The target is an RNA-binding protein from Alphaproteobacteria.

Target sequence: MRMCGVTRERYPQGALLRFVKGPDGVLVEDVSGRLPGHGVYVVPTVDDIGRLLKKNASAADLETVIRRCGVALSRRFLEGLGLARRAGVIRRGLRELEGLLDAGERPFLIVATDVAANTRQKLEGLLHRYRVDGWVEMLDSETLGAACGWSQTVILAVNDPGLVQRLKSDAARWRMFHHPEQGMPVGS

Starting minibinder: MELTKKEFKRLKKIISKLISKLAKKYKNGSRKAQDDILYFRFKLSRAKNAADLARVLRLIDKFIQ

A model of the two together, with the target as the first chain:
């Protein structure tokens, strides 16, 4: 658990975005947590990042930081998919998903934002039959497929516990950044 | 420039398809090109009105040049 430097509420560390103060006093985003130095943490919304920069007297240009954060969050998630592909723990499409569910597995599901209505309906029916409560909807099918070395891919299922933990954390930050209206799962 | 809710959703969907075509075209493109396309997707996800949609289209137009 870590405290958000703006809201002052506590969150799982993977739900927050880390910033590090450089020698010039400018806060730099650290999506992967690898930069040296003392970190400050913030709920990864545009508004909260702007407040963090102001509170810490950072000279960083907000638009530039927001652009870099958006790209970095997407890239971080896509790297996780690439890792899952190389580790052989990612499946694609409804047929493979049904096989996992029938075997009693409950994978982490990612669905492209451009999923066709017919495919969405089939997915919803399948998940209802196996009592699965949902998926994360993010990015487009071309981008998701490319991360795995595949062509256009609409449905991805990951079943490795360690990679799932990372992917869920990265997706939650991505969602907070791209769709803050949907809020954090933690109380409203 | 105000749009109805239905018109906004339609235009946003059209722009989303355009960005997906760029993602396909630049699947093996430079890191910069791929990052630009991710940025267009982010800007579209945050769009609230016609001016925001126009801004995304201008970014795409500049990218294509």
């Amino acid at each position: 658990m870590r405290m958000c430097g703006v809201t002052r509420e506590r969150y799982p560390q993977g739900a927050l975005l880390r910033f590090v103060k450089g020698p010039d006093g400018v806060l730099v985003e650290d999506v992967s947590g690898r930069l040296p130095g003392h970190g400050v943490y913030v709920v990864p919304t545009v508004d909260d990042i702007g407040r963090l920069l102001k509170k810490n007297a950072s000279a960083a240009d907000l638009e530039t930081v927001i652009r870099r954060c958006g790209v970095a969050l997407s890239r971080r998630f896509l790297e996780g998919l690439g890792l899952a592909r190389r580790a052989g723990v990612i499946r694609r499409g409804l047929r493979e998903l049904e096989g996992l569910l029938d075997a009693g597995e409950r994978p982490f599901l990612i669905v492209a934002t451009d999923v066709a209505a017919n495919t969405r309906q089939k997915l919803e029916g399948l998940l209802h039959r196996y009592r699965v409560d949902g998926w994360v909807e993010m990015l487009d099918s071309e981008t998701l497929g490319a991360a795995c070395g595949w062509s256009q891919t609409v449905i991805l299922a990951v079943n490795d516990p360690g990679l799932v933990q990372r992917l869920k954390s990265d997706a939650a930050r991505w969602r907070m950044f791209h769709h803050p209206e949907q809020g954090m799962p933690v109380g409203s | 420039m105000e749009l109805t809710k239905k018109e906004f959703k339609r235009l946003k969907k059209i722009i989303s398809k355009l960005i997906s075509k760029l993602a396909k075209k630049y699947k093996n493109g430079s890191r910069k090109a791929q990052d630009d396309i991710l940025y267009f997707r982010f800007k579209l996800s945050r769009a609230k009105n016609a001016a925001d949609l126009a801004r995304v289209l201008r970014l795409i137009d500049k990218f294509i040049q």

All structures and binding effects here were computed rather than measured, and they may be mistaken.

The substitution p.Gln34Asn was predicted to be unfavorable for binding. In the binder's second helix, Gln34 had hydrogen-bonded to target Arg75, which asparagine only grazed. The amide, now one carbon shorter, probably lacked the reach, and new packing between binder Leu38 and target Val71 did not compensate.

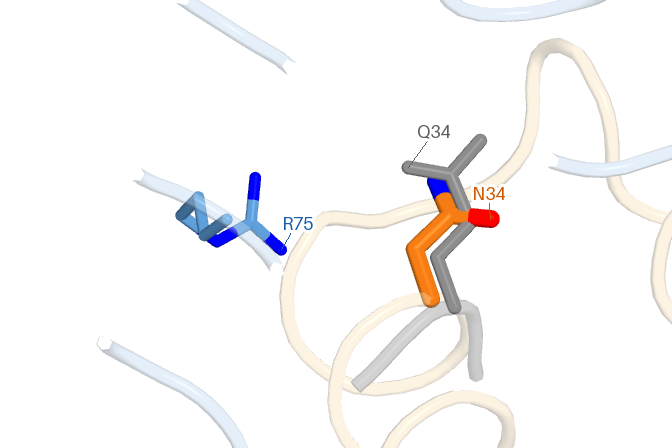
Close-up of p.Gln34Asn beside target Arg75, with the old side chain gray, the new one orange and target residues blue. Here and below, any dashes link polar atoms that lie close in one sampled model; the text counts only contacts that most of the models share.

Frankly, the p.Ser20Ala variant looked like a step backward in the predictions. Ser20, in the first helix, had lain at the fringe of target Asp114, Asp140 and Glu142, and alanine still brushed the latter two. A hydroxyl may suit this acidic patch better than a methyl group, although such faint contacts explained little.

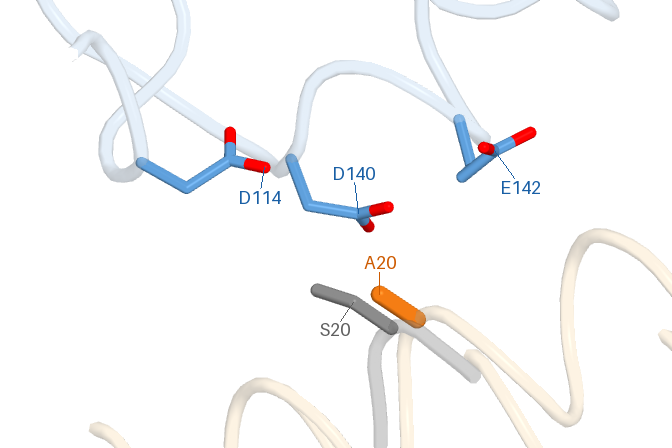
Close-up of p.Ser20Ala with target Asp114, Asp140 and Glu142.

Carrying p.Ile14Glu/p.Lys27Arg, the binder was predicted to bind the target far more readily, and this variant became the incumbent. Position 14, in the first helix, had no consistent target contact with either residue. In the loop between the helices, Arg27 did what lysine had done, resting against target Ala146 and hydrogen-bonding to the backbone of Trp150. The contacts therefore did not account for the gain, and neither substitution could be credited alone.

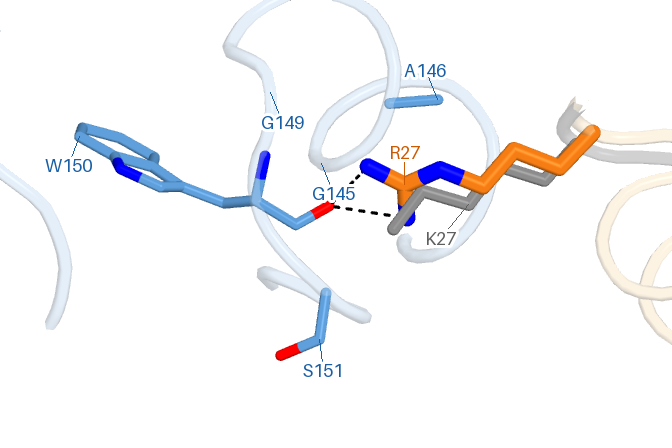
Close-up of p.Lys27Arg with target Ala146, Gly149, Trp150 and Ser151.

When p.Phe42Val was introduced into the incumbent, predicted binding was greatly weakened. Phe42, in the second helix, had nestled against target Ile66, Phe177 and His178. The variant could not be placed reliably on the target, so its contacts were unknown. Valine was presumably too small to fill the largely hydrophobic space the ring had occupied.

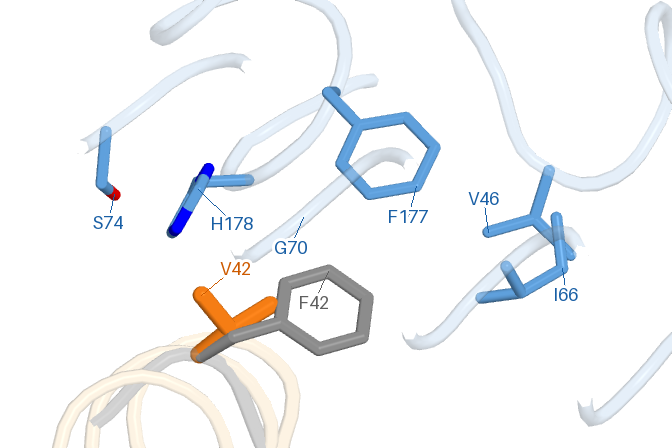
Close-up of p.Phe42Val, overlaid on the incumbent's pose, with target Ile66, Phe177 and His178.

With p.Arg41Tyr, the modelled binder held the target much less firmly. Arg41, also in the second helix, had lain against target Asp140 and formed a salt bridge with it. No trustworthy binding arrangement emerged for the variant. Tyrosine can donate a hydrogen bond but has no positive charge, which suggested that the ion pair mattered.

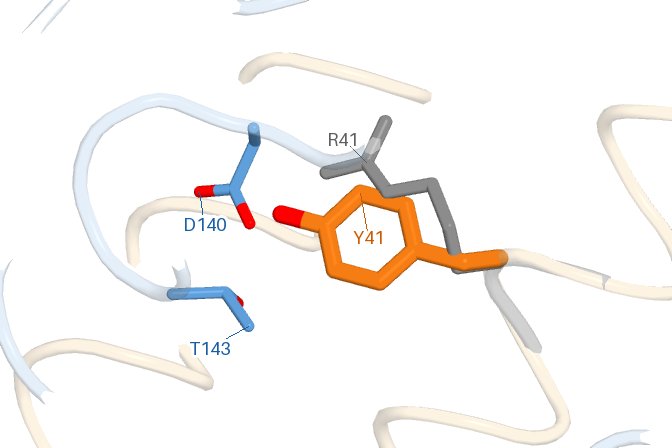
Close-up of p.Arg41Tyr with target Asp140 and Thr143.

With the incumbent as the baseline, p.Lys24Arg/p.Ser45Ile raised predicted affinity, and both substitutions were carried forward. In the first helix, Arg24 kept lysine's packing against target Glu142 and added a salt bridge. In the second, Ser45 had touched only target His178, whereas isoleucine also reached Trp174 and His179. A guanidinium group pairs well with a carboxylate, and a branched hydrocarbon covers aromatic rings better than serine does, so either change or both could have helped.

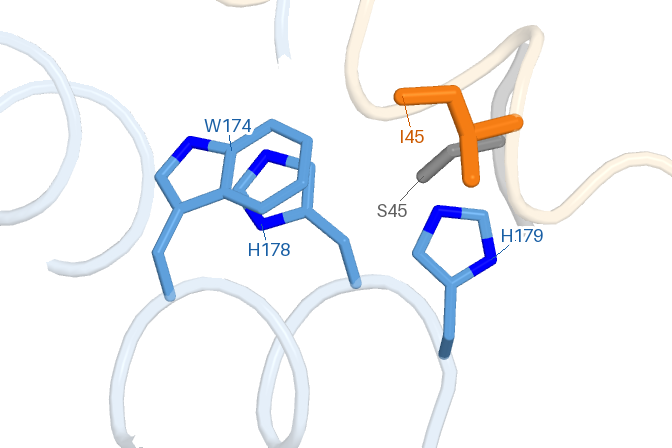
Close-up of p.Ser45Ile with target Trp174, His178 and His179.

The pair p.Leu38Ile/p.Phe42Leu was predicted to be strongly unfavorable, and the incumbent stayed. The binder shifted on the target. Second-helix position 38 kept target Val71 but traded Ser74 for Arg75, while Leu42 kept His178 but left Val46, Ile66 and Phe177 for Val71 and Ser74. Binder Arg24 lost its hold on Glu142, and Arg27 its packing on Ala146. New hydrogen bonds from binder Ser20 to Glu142 and Arg41 to Thr143, and packing of Tyr39 on Val71, did not make up the difference. As with valine, the missing ring at position 42 was a likely cause, though Ile38 may have contributed.

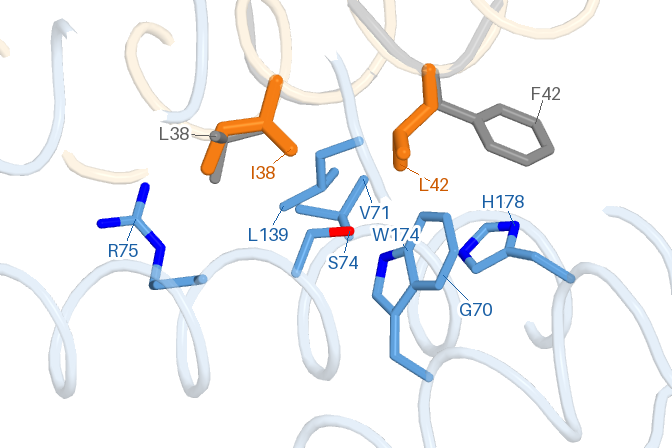
Close-up of p.Leu38Ile/p.Phe42Leu, with the incumbent overlaid on the variant's pose, near target Val71, Ser74, Arg75 and His178.

In the predictions, p.Arg27Ile/p.Lys43Phe honestly looked like a long step backward. Loop residue Arg27 had contacted target Ala146 and the Trp150 backbone, while Lys43, in the second helix, had only skimmed target Glu63. The variant's placement was too uncertain to interpret. Unlike lysine and arginine, isoleucine has no side-chain donor for a backbone carbonyl, a plausible liability that could not be separated from the effect of Phe43.

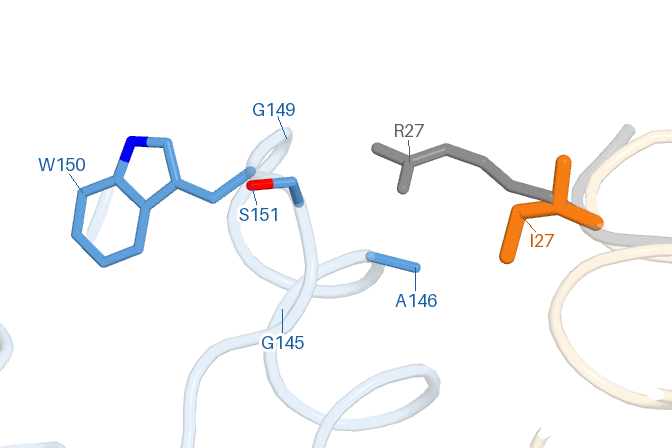
Close-up of p.Arg27Ile with target Ala146, Gly149, Trp150 and Ser151.

Bearing p.Arg24Asn/p.Tyr39Arg, the binder was expected to bind far less readily. Arg24 had formed the salt bridge to target Glu142, and Tyr39, in the second helix, had leaned on target Arg67. No dependable model of the complex resulted. Short, neutral asparagine could not supply that salt bridge, and Arg39 would have put a positive charge beside another, so both substitutions were suspect.

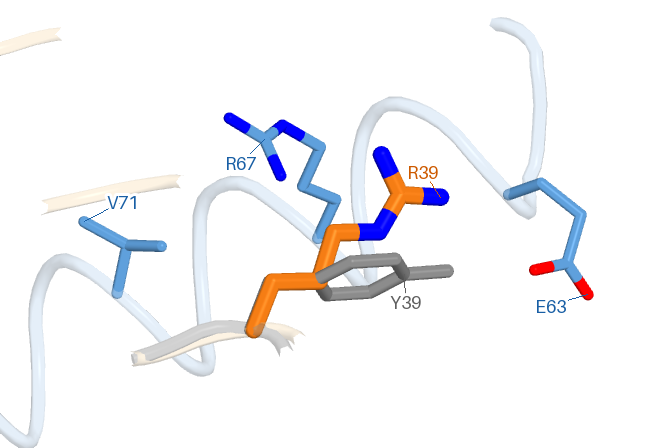
Close-up of p.Tyr39Arg, overlaid on the incumbent's pose, with target Glu63, Arg67 and Val71.

Introducing p.Arg46Lys/p.Lys48Trp into the incumbent sharply weakened predicted binding. Binder Arg46, in the second helix, had pressed against target Val46 and Pro180 and hydrogen-bonded to the Phe177 backbone. Lysine kept the hydrogen bond but packed against His178 instead. In the following loop, Lys48 had just reached target Glu181, and tryptophan found no lasting partner. Arginine's broad, flat tip may have fitted better than lysine's, but the exposed tryptophan could also have been costly.

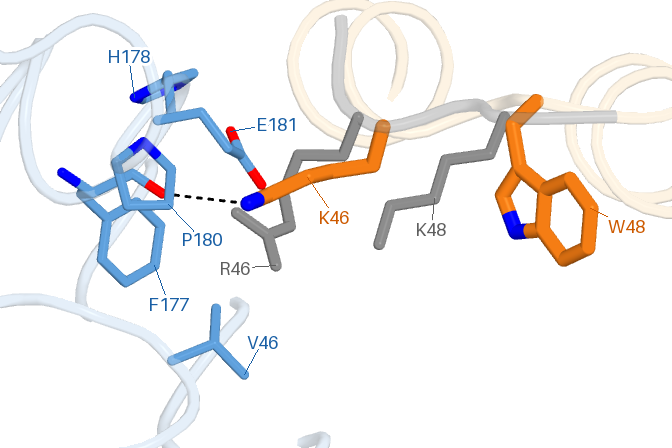
Close-up of p.Arg46Lys/p.Lys48Trp with target Val46, Phe177, His178, Pro180 and Glu181.

With p.Ala23Thr, the binder held the target more firmly in the model, and this variant took over as the incumbent. Ala23, in the first helix, had made only glancing contact with target Asp140, Glu142 and Thr143. Threonine settled against Glu142 and Thr143, and binder Ser20 now also packed on Glu142. The slightly larger side chain apparently closed a gap while remaining polar enough for its surroundings.

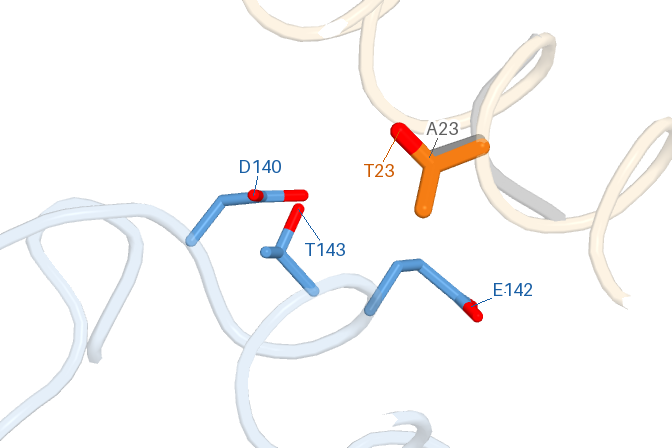
Close-up of p.Ala23Thr with target Asp140, Glu142 and Thr143.

Against that baseline, p.Thr23Ala/p.Arg41Val greatly lowered predicted affinity. The variant gave up Thr23, which had touched target Glu142 and Thr143, and Arg41, which had lain along Leu139 and paired with Asp140. It had no credible docked position. Because earlier incumbents had docked with Ala23, the short, uncharged Val41 was probably the larger problem.

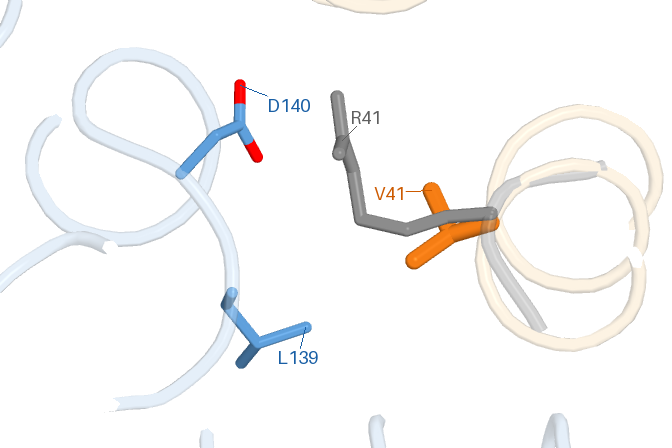
Close-up of p.Arg41Val, overlaid on the incumbent's pose, with target Leu139 and Asp140.

For p.Leu3Phe/p.Arg41His, the predicted effect on binding was strongly unfavorable. Position 3, near the binder's N-terminus, made no persistent target contact before or after. His41 still touched target Asp140 and gained a hydrogen bond to Thr143, but the salt bridge and the Leu139 contact were gone. Binder Ser20 also lost its packing on Glu142, while Leu38 picked up Val71. Although Phe3 was not tested alone, the result fitted those for tyrosine and valine: position 41 seemed to need a long, positively charged side chain.

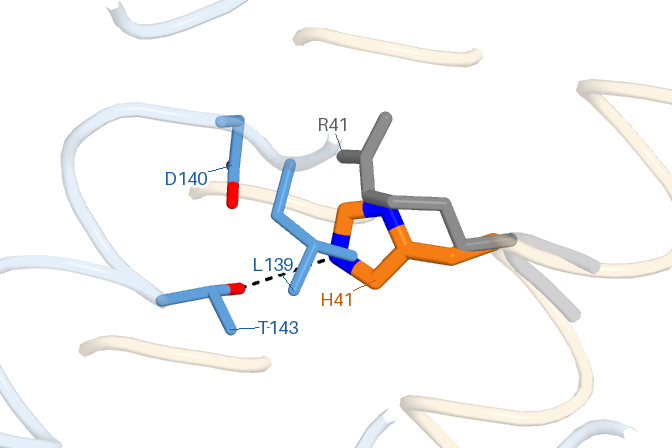
Close-up of p.Arg41His with target Leu139, Asp140 and Thr143.

The p.Asp36Trp variant, to be candid, looked like a major setback in predicted binding. Asp36, in the second helix, had formed a salt bridge with target Arg67. Tryptophan packed against that arginine instead, and binder Leu38 again gained Val71. An indole can stack on arginine, but here it appeared to be a poor replacement for the opposite charge.

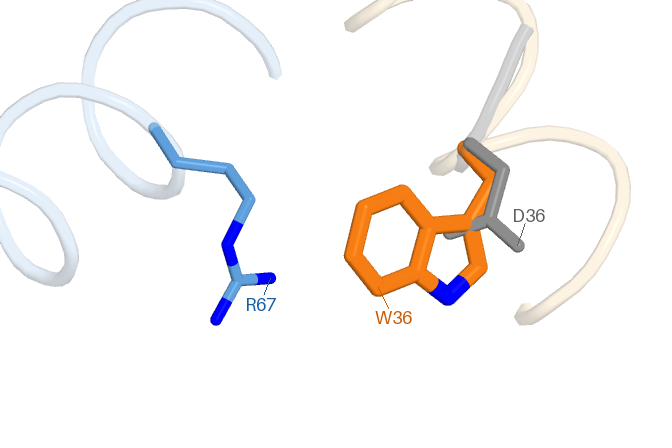
Close-up of p.Asp36Trp with target Arg67.

Once given p.Arg31Trp/p.Ile45Asn, the binder was predicted to bind much less readily, leaving the incumbent in place. Early in the second helix, Arg31 had packed against target Arg75 despite their like charges and shared a backbone hydrogen bond with it. Ile45 had covered target Trp174, His178 and His179. The variant docked differently altogether. Trp31 lay among target Phe108, Trp135, Val136, Lys168 and Ala171, hydrogen-bonding to the Lys168 backbone, while Asn45 met Glu9 and hydrogen-bonded to Tyr11. Asparagine may have loosened the original site, or tryptophan may have favored another.

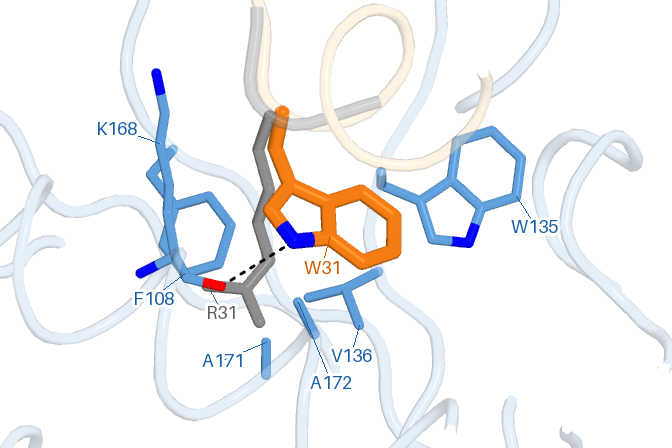
Close-up of p.Arg31Trp, with the incumbent overlaid on the variant's pose, near target Phe108, Trp135, Val136, Lys168 and Ala171.

The best design overall carried p.Ile14Glu/p.Ala23Thr/p.Lys24Arg/p.Lys27Arg/p.Ser45Ile. It was predicted to bind far better than the starting design, and its interface was modelled with confidence.

Final sequence: MELTKKEFKRLKKEISKLISKLTRKYRNGSRKAQDDILYFRFKLIRAKNAADLARVLRLIDKFIQ

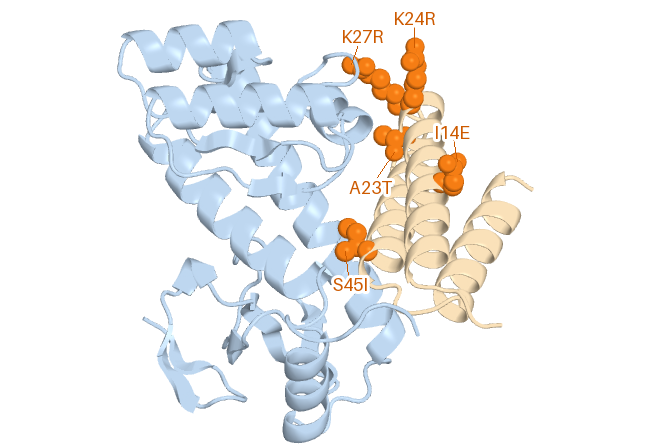
The whole final complex, with the target pale blue, the binder pale orange and side chains that differ from the start as orange spheres.

For this target, the predictions favored a hydrophobic anchor flanked by complementary charges. The anchor was binder Phe42, whose large ring met target Ile66, Phe177 and His178, with nonpolar Ile45 against Trp174, His178 and His179 and Arg46 against Val46 and the Phe177 backbone. The target's acidic patch suited long cations, Arg41 for Asp140 and Arg24 for Glu142, with small hydroxyl-bearing residues nearby: Thr23, and Ser20, which hydrogen-bonded to Asp140 in the final model. Arg27 supplied a hydrogen bond to the Trp150 backbone. The target's basic helix suited acids, Asp36 for Arg67 and the untested Asp35 for Arg75, with Leu38 and Tyr39 packing alongside. Glutamine was preferred to asparagine at position 34.

The predictions argued most clearly against shrinking Phe42, removing the charge at binder position 41 or 36, and shortening Gln34 or Ser20. Evidence for the preferences at positions 24, 27, 39, 45 and 46 came only from paired substitutions and was less certain. Every variant that introduced a new aromatic residue fared far worse, so added bulk was no substitute for matching the local charge and shape.